The binder covered a largely hydrophobic surface of a bacterial BrnT family toxin, where a phenylalanine-rich helix met several strands, bordered by the N-terminal tail and a short loop. All structures and all changes in binding described here came from calculation, not experiment.

The target sequence was: MARARFEWDSKKDEGNPEKHGVSFARAQFAFADPHRVIAEDIQHSSDERRHYCFGWVDGGILTVRFTFRNDVIRIFGAGYWRKGRRIYERENKIHRRASRRPQGYS

The starting binder, a nanobody numbered sequentially rather than by an antibody scheme, was: QWQLVESGGGLVQAGGSLRLSCTASGFTFSIFLTGWYRQTAGNEREWVAFIFSSGATNYADSVKGRFTISRDNAKNTVYLQMNSLKPEDTAVYYCATTGLWSSGYDSWGQGTPVTVSS

Predicted structure:
């Protein structure tokens, strides 16, 4: 009965809110966005596949960088980056109406 | 794809309770995320609650303290316990589920209607 878990380096997480405005604990909720986008970073994947999750968290489109191995989602980066926002909007064809945004976040 | 079956909806007086169920049918693989959404006629679908395979949960502000999402792995079922129901909770409730690697949600149920009378 293995279930995916979230893990991260606590030292990287400690600095992430000051630098990027989000903790990794909050970043996990990008995965709950019904319009989330999951993509692989083929150029930076070697022995460990690297991935992105783009999702709405706390009033913005968050980019979450993660790896997945042995049922563990390891977050190693998270931020509200313009490139990630652009990818999310393109893949979802976001309208200006609120109907495309998850409700109840904030 | 997967089939999800919602059940447990119905007519209930304000202040009452209902428990919705979302059961995965026709498959046995792990579910990463299950969410509940609701929709009233002519309005946009509104997020209600999530549960991750890790057990982490989150709720829309409008339902915090009244609704509880939970999972029974033995039955492949996710529940939404709805207490202290209000007329504004009247909606068709949908569950949706996805594996980790899908963008968006893989499967949506057909919905179970809930009517809360004053």
């Amino acid at each position: 009965m293995a279930r995916a878990r979230f893990e991260w380096d606590s030292k990287k997480d400690e600095g992430n809110p000051e630098k990027h405005g989000v903790s990794f604990a909050r970043a996990q909720f990008a995965f709950a966005d019904p319009h989330r986008v999951i993509a692989e970073d083929i150029q930076h994947s070697s022995d460990e596949r690297r991935h992105y999750c783009f999702g709405w968290v706390d009033g913005g489109i968050l980019t979450v960088r993660f790896t997945f191995r042995n049922d563990v989602i390891r977050i190693f980066g998270a931020g509200y980056w313009r490139k990630g926002r652009r990818i999310y909007e393109r893949e979802n064809k976001i309208h200006r109406r609120a109907s495309r945004r998850p409700q109840g976040y904030s | 794809q997967w089939q999800l079956v919602e059940s447990g909806g119905g007519l209930v007086q304000a202040g009452g309770s209902l428990r919705l169920s979302c059961t995965a049918s026709g498959f046995t693989f792990s579910i990463f995320l299950t969410g509940w959404y609701r929709q009233t006629a002519g309005n946009e679908r509104e997020w209600v609650a999530f549960i991750f395979s890790s057990g982490a949960t989150n709720y829309a502000d409008s339902v915090k303290g009244r609704f509880t999402i939970s999972r029974d792995n033995a039955k492949n079922t996710v529940y939404l316990q709805m207490n202290s129901l209000k007329p504004e909770d009247t909606a068709v409730y949908y569950c949706a589920t996805t594996g980790l690697w899908s963008s968006g949600y893989d499967s949506w149920g057909q919905g179970t209607p809930v009517t809360v009378s004053s």

The first design combined F52->V and S53->L in CDR2, and predicted affinity fell. Binder F52 had rested against target F6, F29, F31 and A32, while S53 had hydrogen-bonded to the backbone of target A4. The altered binder could not be placed reliably, so its contacts offered no explanation, and neither change was kept.

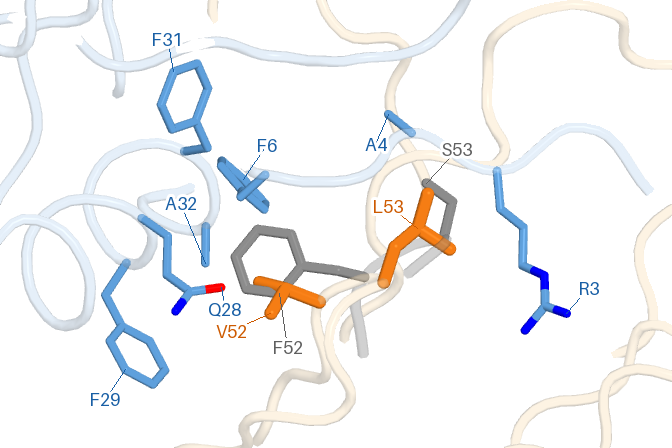
F52->V and S53->L are shown near target A4, F6, F29 and F31, with old side chains gray, new ones orange and target residues blue. Dashes in these pictures mark polar contacts in a single prediction; only those that persist from model to model count as bonds in the text.

F29->S, in CDR1 of the starting binder, gave a predicted gain. The phenylalanine had made no lasting contact, whereas the serine formed a backbone-to-backbone hydrogen bond with target A2. Removing the ring may have let the loop settle against the target's tail. An unfavorable approach between the positive charges of binder R71 and target R3 also disappeared. This design became the running best.

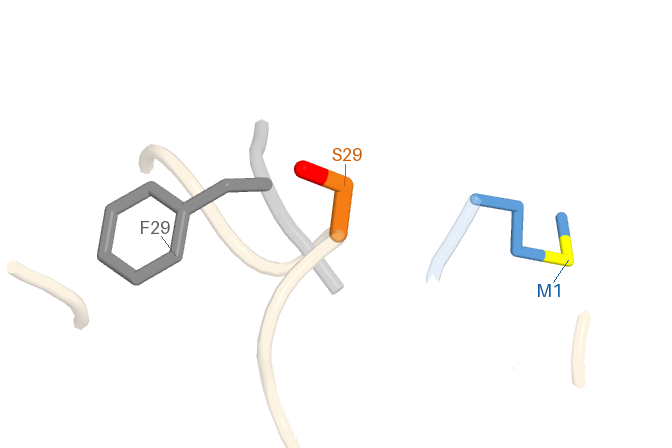
The binder's F29->S is shown beside target M1.

A56->L in CDR2 together with S103->R in CDR3 was favored by the calculation. Alanine had only grazed target Q28, but leucine reached both Q28 and F29 on the target's helix. The arginine exchanged serine's hydrogen bond to the backbone of target I38 for a salt bridge and a backbone hydrogen bond with target E91. Either change could have helped, and both entered the running best.

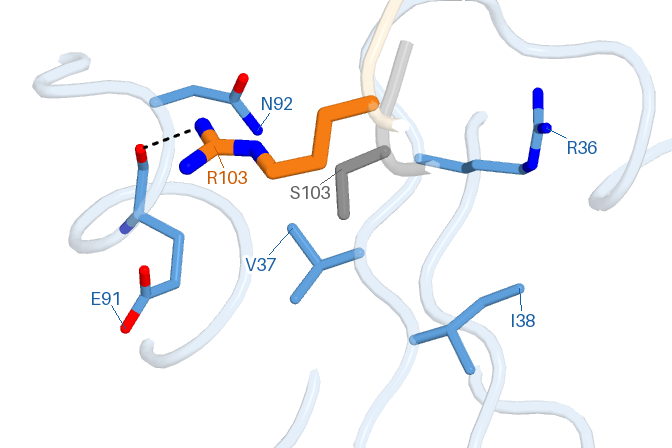
S103->R is shown with target R36, I38 and E91.

With S54->Y in CDR2 and L100->W in CDR3, predicted binding was reduced. Tyrosine reached target R5, F6 and Q28, but position 54 lost its backbone hydrogen bond with target A4. Tryptophan kept leucine's contacts with target F68 and I73 and added F66, while giving up F31 and a hydrogen bond to R36. The larger rings seemed to displace the loops, and the pair was discarded.

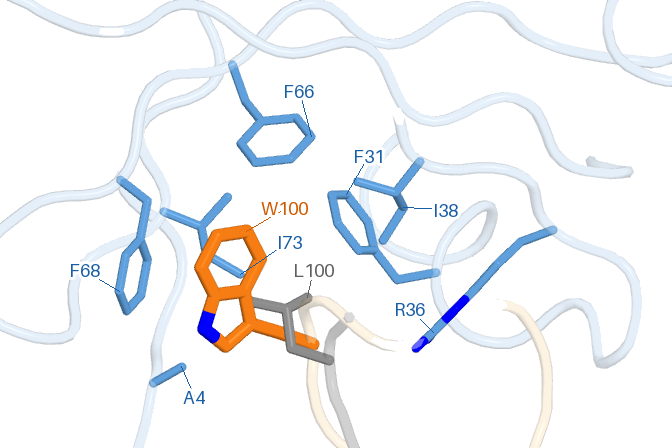
L100->W is shown among target F31, R36, F66, F68 and I73.

The predicted effect of F52->L was positive. Leucine retained the contacts with target F6, F31 and A32, losing F29. Meanwhile binder L33 reached target P34, and binder S54 reached target F6. A smaller hydrophobic side chain probably filled this site while allowing its neighbors closer. The change joined the running best.

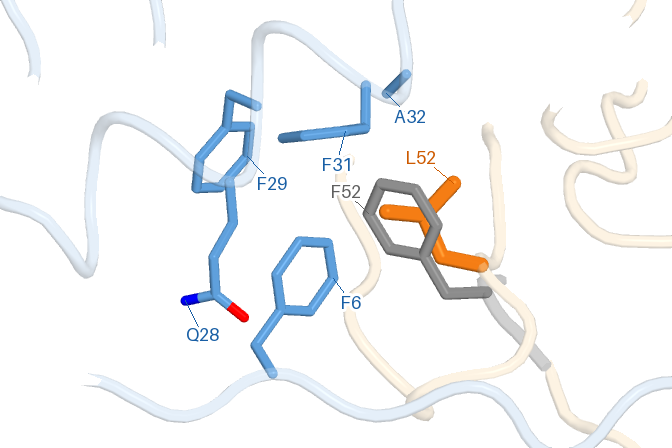
F52->L is shown against target F6, F29, F31 and A32.

S54->W brought a large predicted loss. The indole lay against target A4, R5 and F6 and hydrogen-bonded to Q28, but the backbone bond with A4 was gone. Binder I31, L33 and L52 also lost contact with target M1, P34 and F6, respectively. The bulky ring apparently gained its own contacts at the expense of the wider fit, and serine stayed.

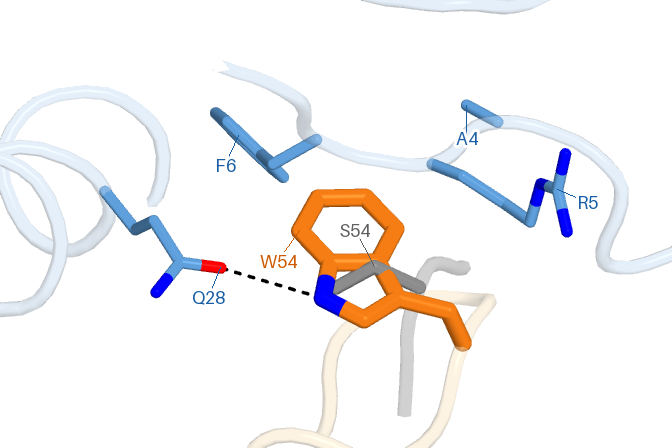
S54->W is shown with target A4, R5, F6 and Q28.

At the neighboring position, S53->V was disfavored by the calculation. Valine still touched the target's tail, but it had no hydroxyl to repeat serine's hydrogen bond to the backbone of target A4. Binder S54 lost its own bond to A4 as well, suggesting that the two serines held this stretch cooperatively. S53 was retained.

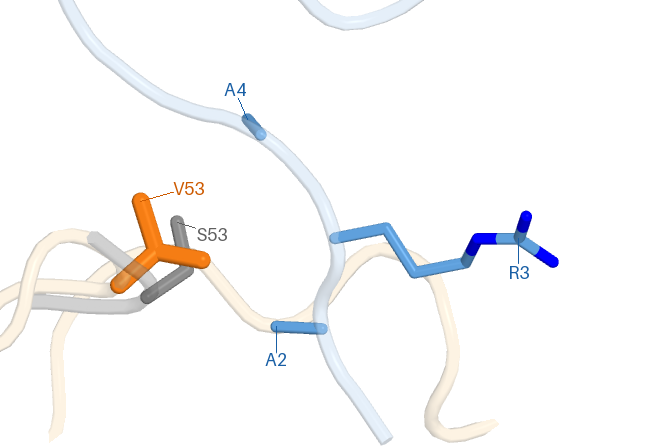
S53->V is shown alongside target A2, R3 and A4.

When S53->F was paired with L100->W, predicted affinity fell sharply. The serine had bonded to target A4, and the leucine had nestled among target F31, I38, F68 and I73. No dependable arrangement emerged for the new complex, so crowding at either site was only a possibility. The running best stood.

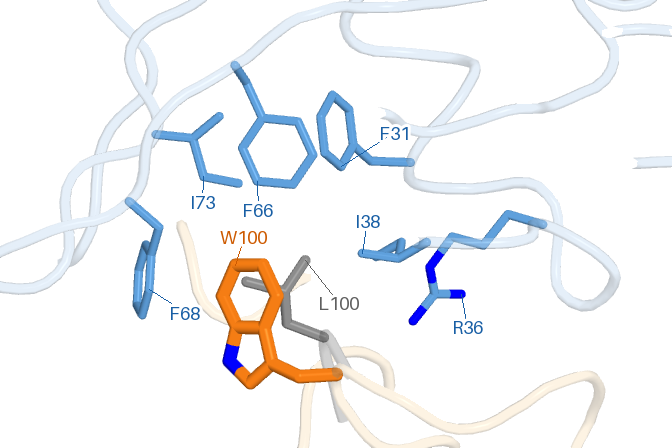
L100->W is shown with target F31, I38, F68 and I73.

N58->D in CDR2 left predicted binding essentially unchanged. Asparagine and aspartate are similar in shape, and each lay against target F29, where the added charge seemed to matter little. The change was not adopted from this design.

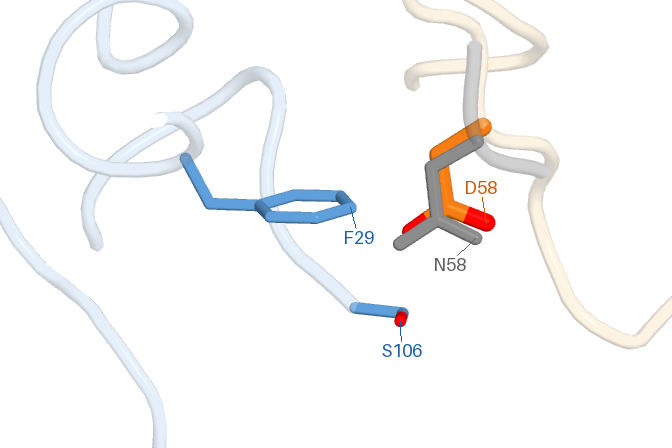
N58->D is shown near target F29 and S106.

The next design combined T57->S with N58->D, and predicted affinity rose. Position 57 lost its marginal contact with target F29, while position 58 remained against that ring. In the binder's framework, R71 traded contact with target M1 for a hydrogen bond to the backbone of target A2. Because N58->D alone had been neutral, the gain presumably depended on T57->S, alone or in combination, although the local contacts did not explain it. Both changes passed into the running best.

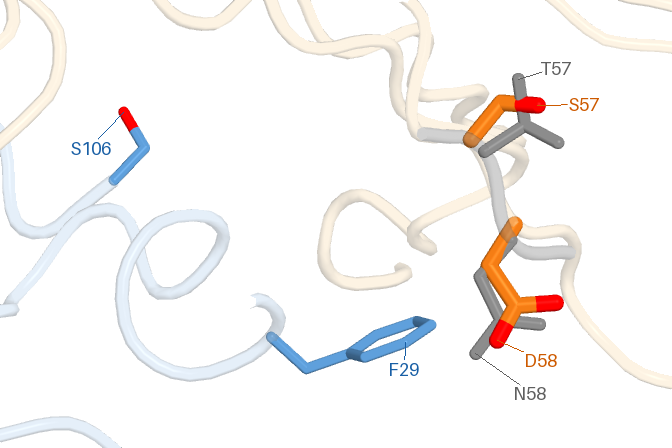
T57->S and N58->D are shown near target F29 and S106.

L56->Q with W101->V had a strongly negative predicted effect. Glutamine stayed against target F29 and hydrogen-bonded to Q28. In CDR3, tryptophan had spanned target I38, H51, F66 and F68, whereas valine made only a backbone hydrogen bond to target R36. The CDR1 backbone bonds to target A2 also vanished. Uncovering the broad patch on the strands was a likely cost, though the changes were not separated, and neither was kept.

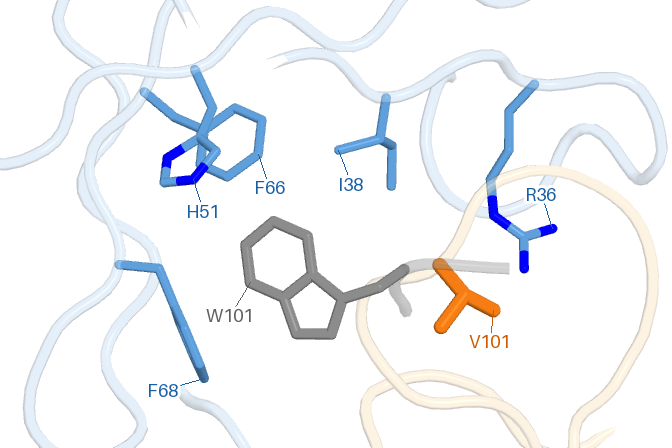
W101->V is shown with target I38, H51, F66 and F68.

The reversion R103->S made no appreciable difference to predicted affinity. Arginine had touched target H35 and R36 and formed the salt bridge with E91; serine instead hydrogen-bonded to the backbone of R36. The salt bridge thus appeared dispensable, which hinted that A56->L had supplied the earlier paired gain. Arginine remained in the running best.

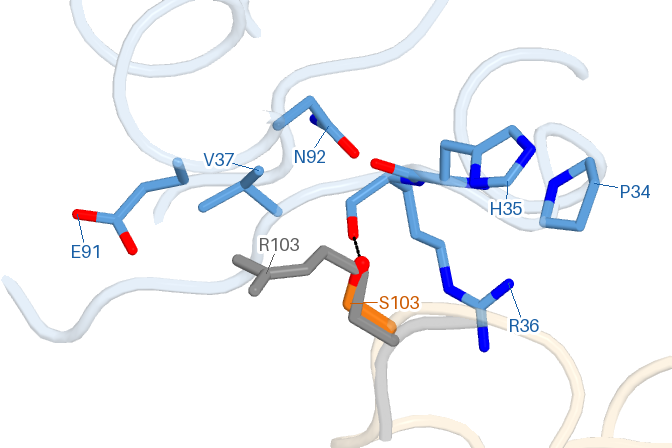
R103->S is shown with target H35, R36 and E91.

L56->P was strongly disfavored by the calculation. Proline touched target Q28 and F29 as leucine had, but binder S29 and I31 lost their backbone bonds with target A2, and binder R71 again approached the like-charged target R3. Proline restricts the backbone and lacks an amide hydrogen, so it may have distorted CDR2 and shifted the binder. It was not carried forward.

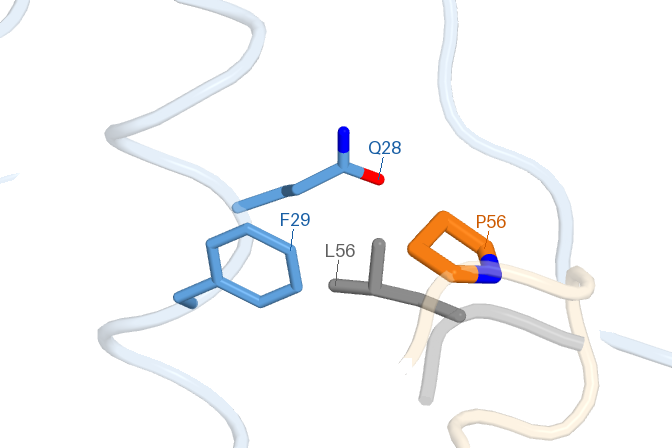
L56->P is shown against target Q28 and F29.

For F32->Y in CDR1 with R103->W, the predicted effect was about neutral. Tyrosine preserved phenylalanine's contacts with target A4, F31 and I73. Tryptophan gave up target E91 but lay against H35, N92, H95 and R96, with hydrogen bonds to N92 and the H35 backbone. This edge of the site seemed to accept quite different chemistries, and the running best was unchanged.

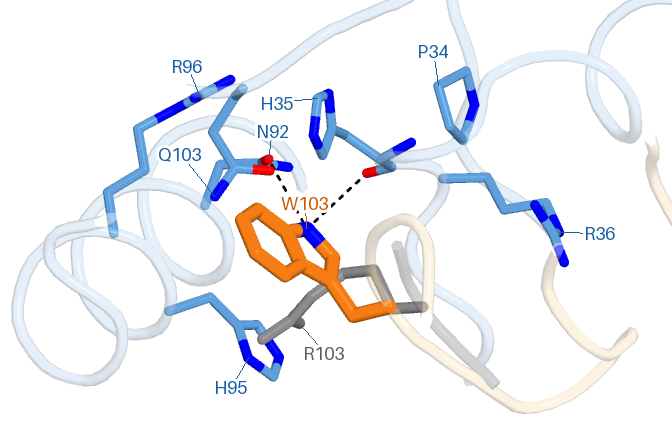
R103->W is shown among target H35, N92, H95 and R96.

Two CDR1 changes, S29->G and L33->T, produced a large predicted loss. Glycine only brushed target A2, without serine's backbone bond. Threonine kept target A32 but did not reach P34 as leucine had, and binder S54 lost its bond with target A4. Greater loop flexibility and a shorter hydrophobic reach could each have contributed. Both changes were dropped.

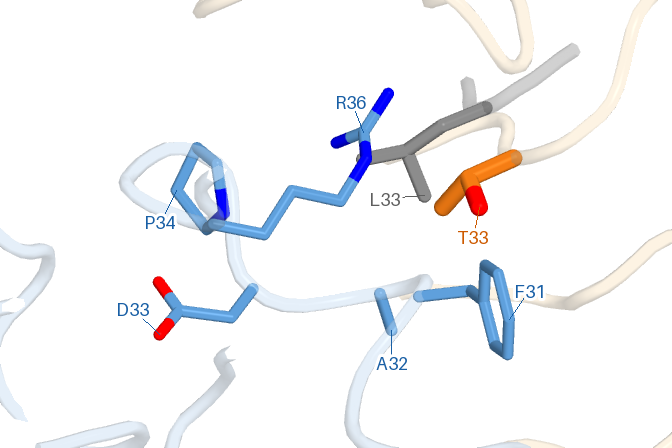
L33->T is shown near target A32 and P34.

After the reversion L56->A, predicted affinity fell. Alanine still met target F29 but no longer Q28, and binder D58 and L33 slipped away from target F29 and P34, respectively. This single change supported the inference that leucine's length helped seat the binder on the helix, and leucine stayed.

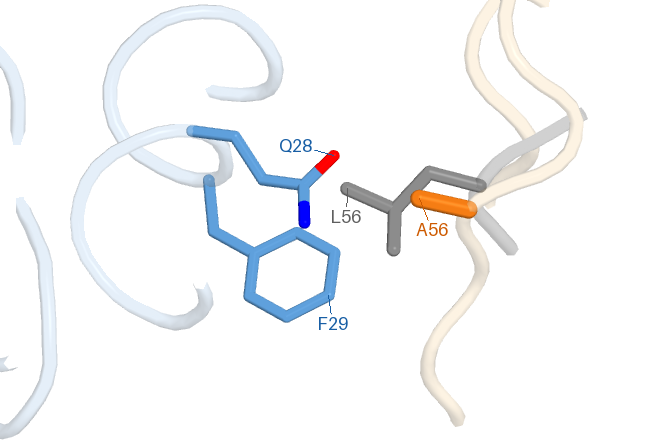
L56->A is shown against target Q28 and F29.

S54->N, combined with Y105->N in the binder's CDR3, greatly reduced predicted binding. N54 kept contact with target F6 but lost the backbone bond with A4, as tyrosine and tryptophan had. N105 scarcely reached target P34, where the tyrosine had offered the kind of aromatic surface that suits a proline ring. Either loss might have mattered, and the design was set aside.

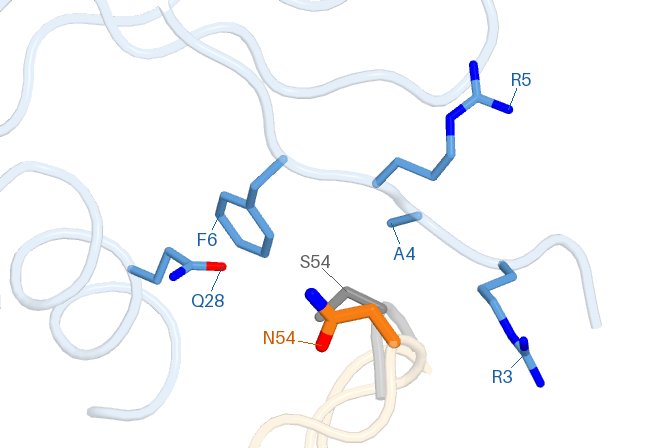
S54->N is shown with target A4, R5 and F6.

With F32->Y and L100->H, predicted affinity dropped steeply. Binder F32 and L100 had both rested on target F31 and I73, but the new complex was too uncertain for its contacts to be read. Since Y32 had been tolerated in another pair, a polar histidine in this hydrophobic site was the likelier cause, though it was not tested alone. Neither change was kept.

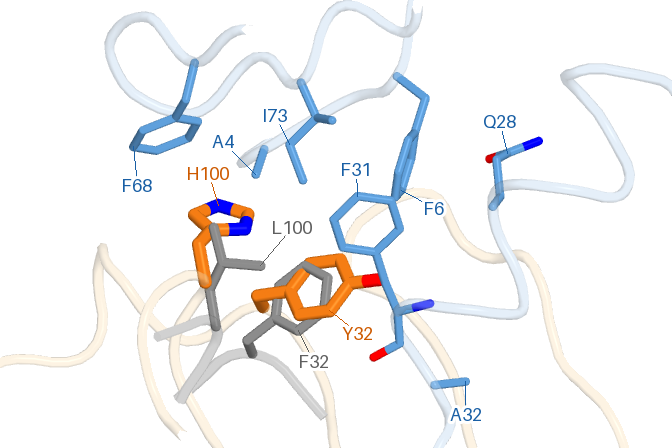
F32->Y and L100->H are shown with target A4, F31, F68 and I73.

The best design overall carried F29->S, F52->L, A56->L, T57->S, N58->D and S103->R. Its predicted binding was far better than that of the start, and its interface was modelled with confidence.

Its sequence was: QWQLVESGGGLVQAGGSLRLSCTASGFTSSIFLTGWYRQTAGNEREWVAFILSSGLSDYADSVKGRFTISRDNAKNTVYLQMNSLKPEDTAVYYCATTGLWSRGYDSWGQGTPVTVSS

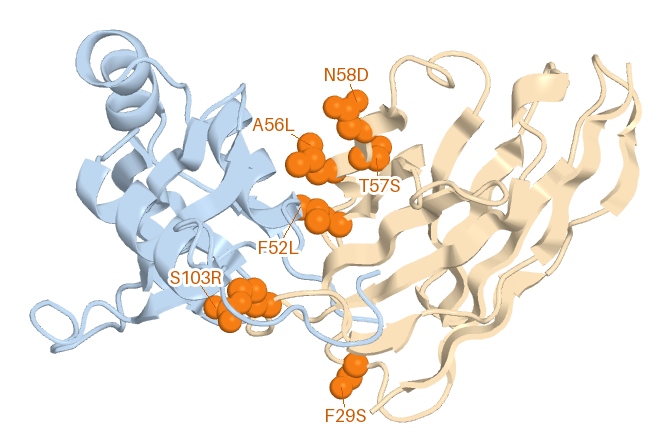
The whole final complex is shown with the target pale blue, the binder pale orange and the side chains that differ from the start as orange spheres.

Taken together, the predictions favored a hydrophobic center with side chains matched in size to their sites. Binder L52 and L56 covered the helix from target Q28 to A32, with leucine preferred to phenylalanine at 52 and to alanine or proline at 56. Binder F32, L100 and W101 covered target F31 and the adjoining strands, while binder L33 and Y105 met target P34, although these positions were changed only in pairs.

Along the target's tail, the predictions favored serines at binder positions 29, 53 and 54, which allowed hydrogen bonds to the backbone of target A2 and A4. Binder S57 and D58 were favored together, and position 103 tolerated arginine, serine or tryptophan. The changes to avoid, by calculation, were larger side chains at 53 or 54, proline or alanine at 56 and, on the weaker evidence of paired changes, tryptophan or histidine at 100 and smaller residues at 33, 101 or 105.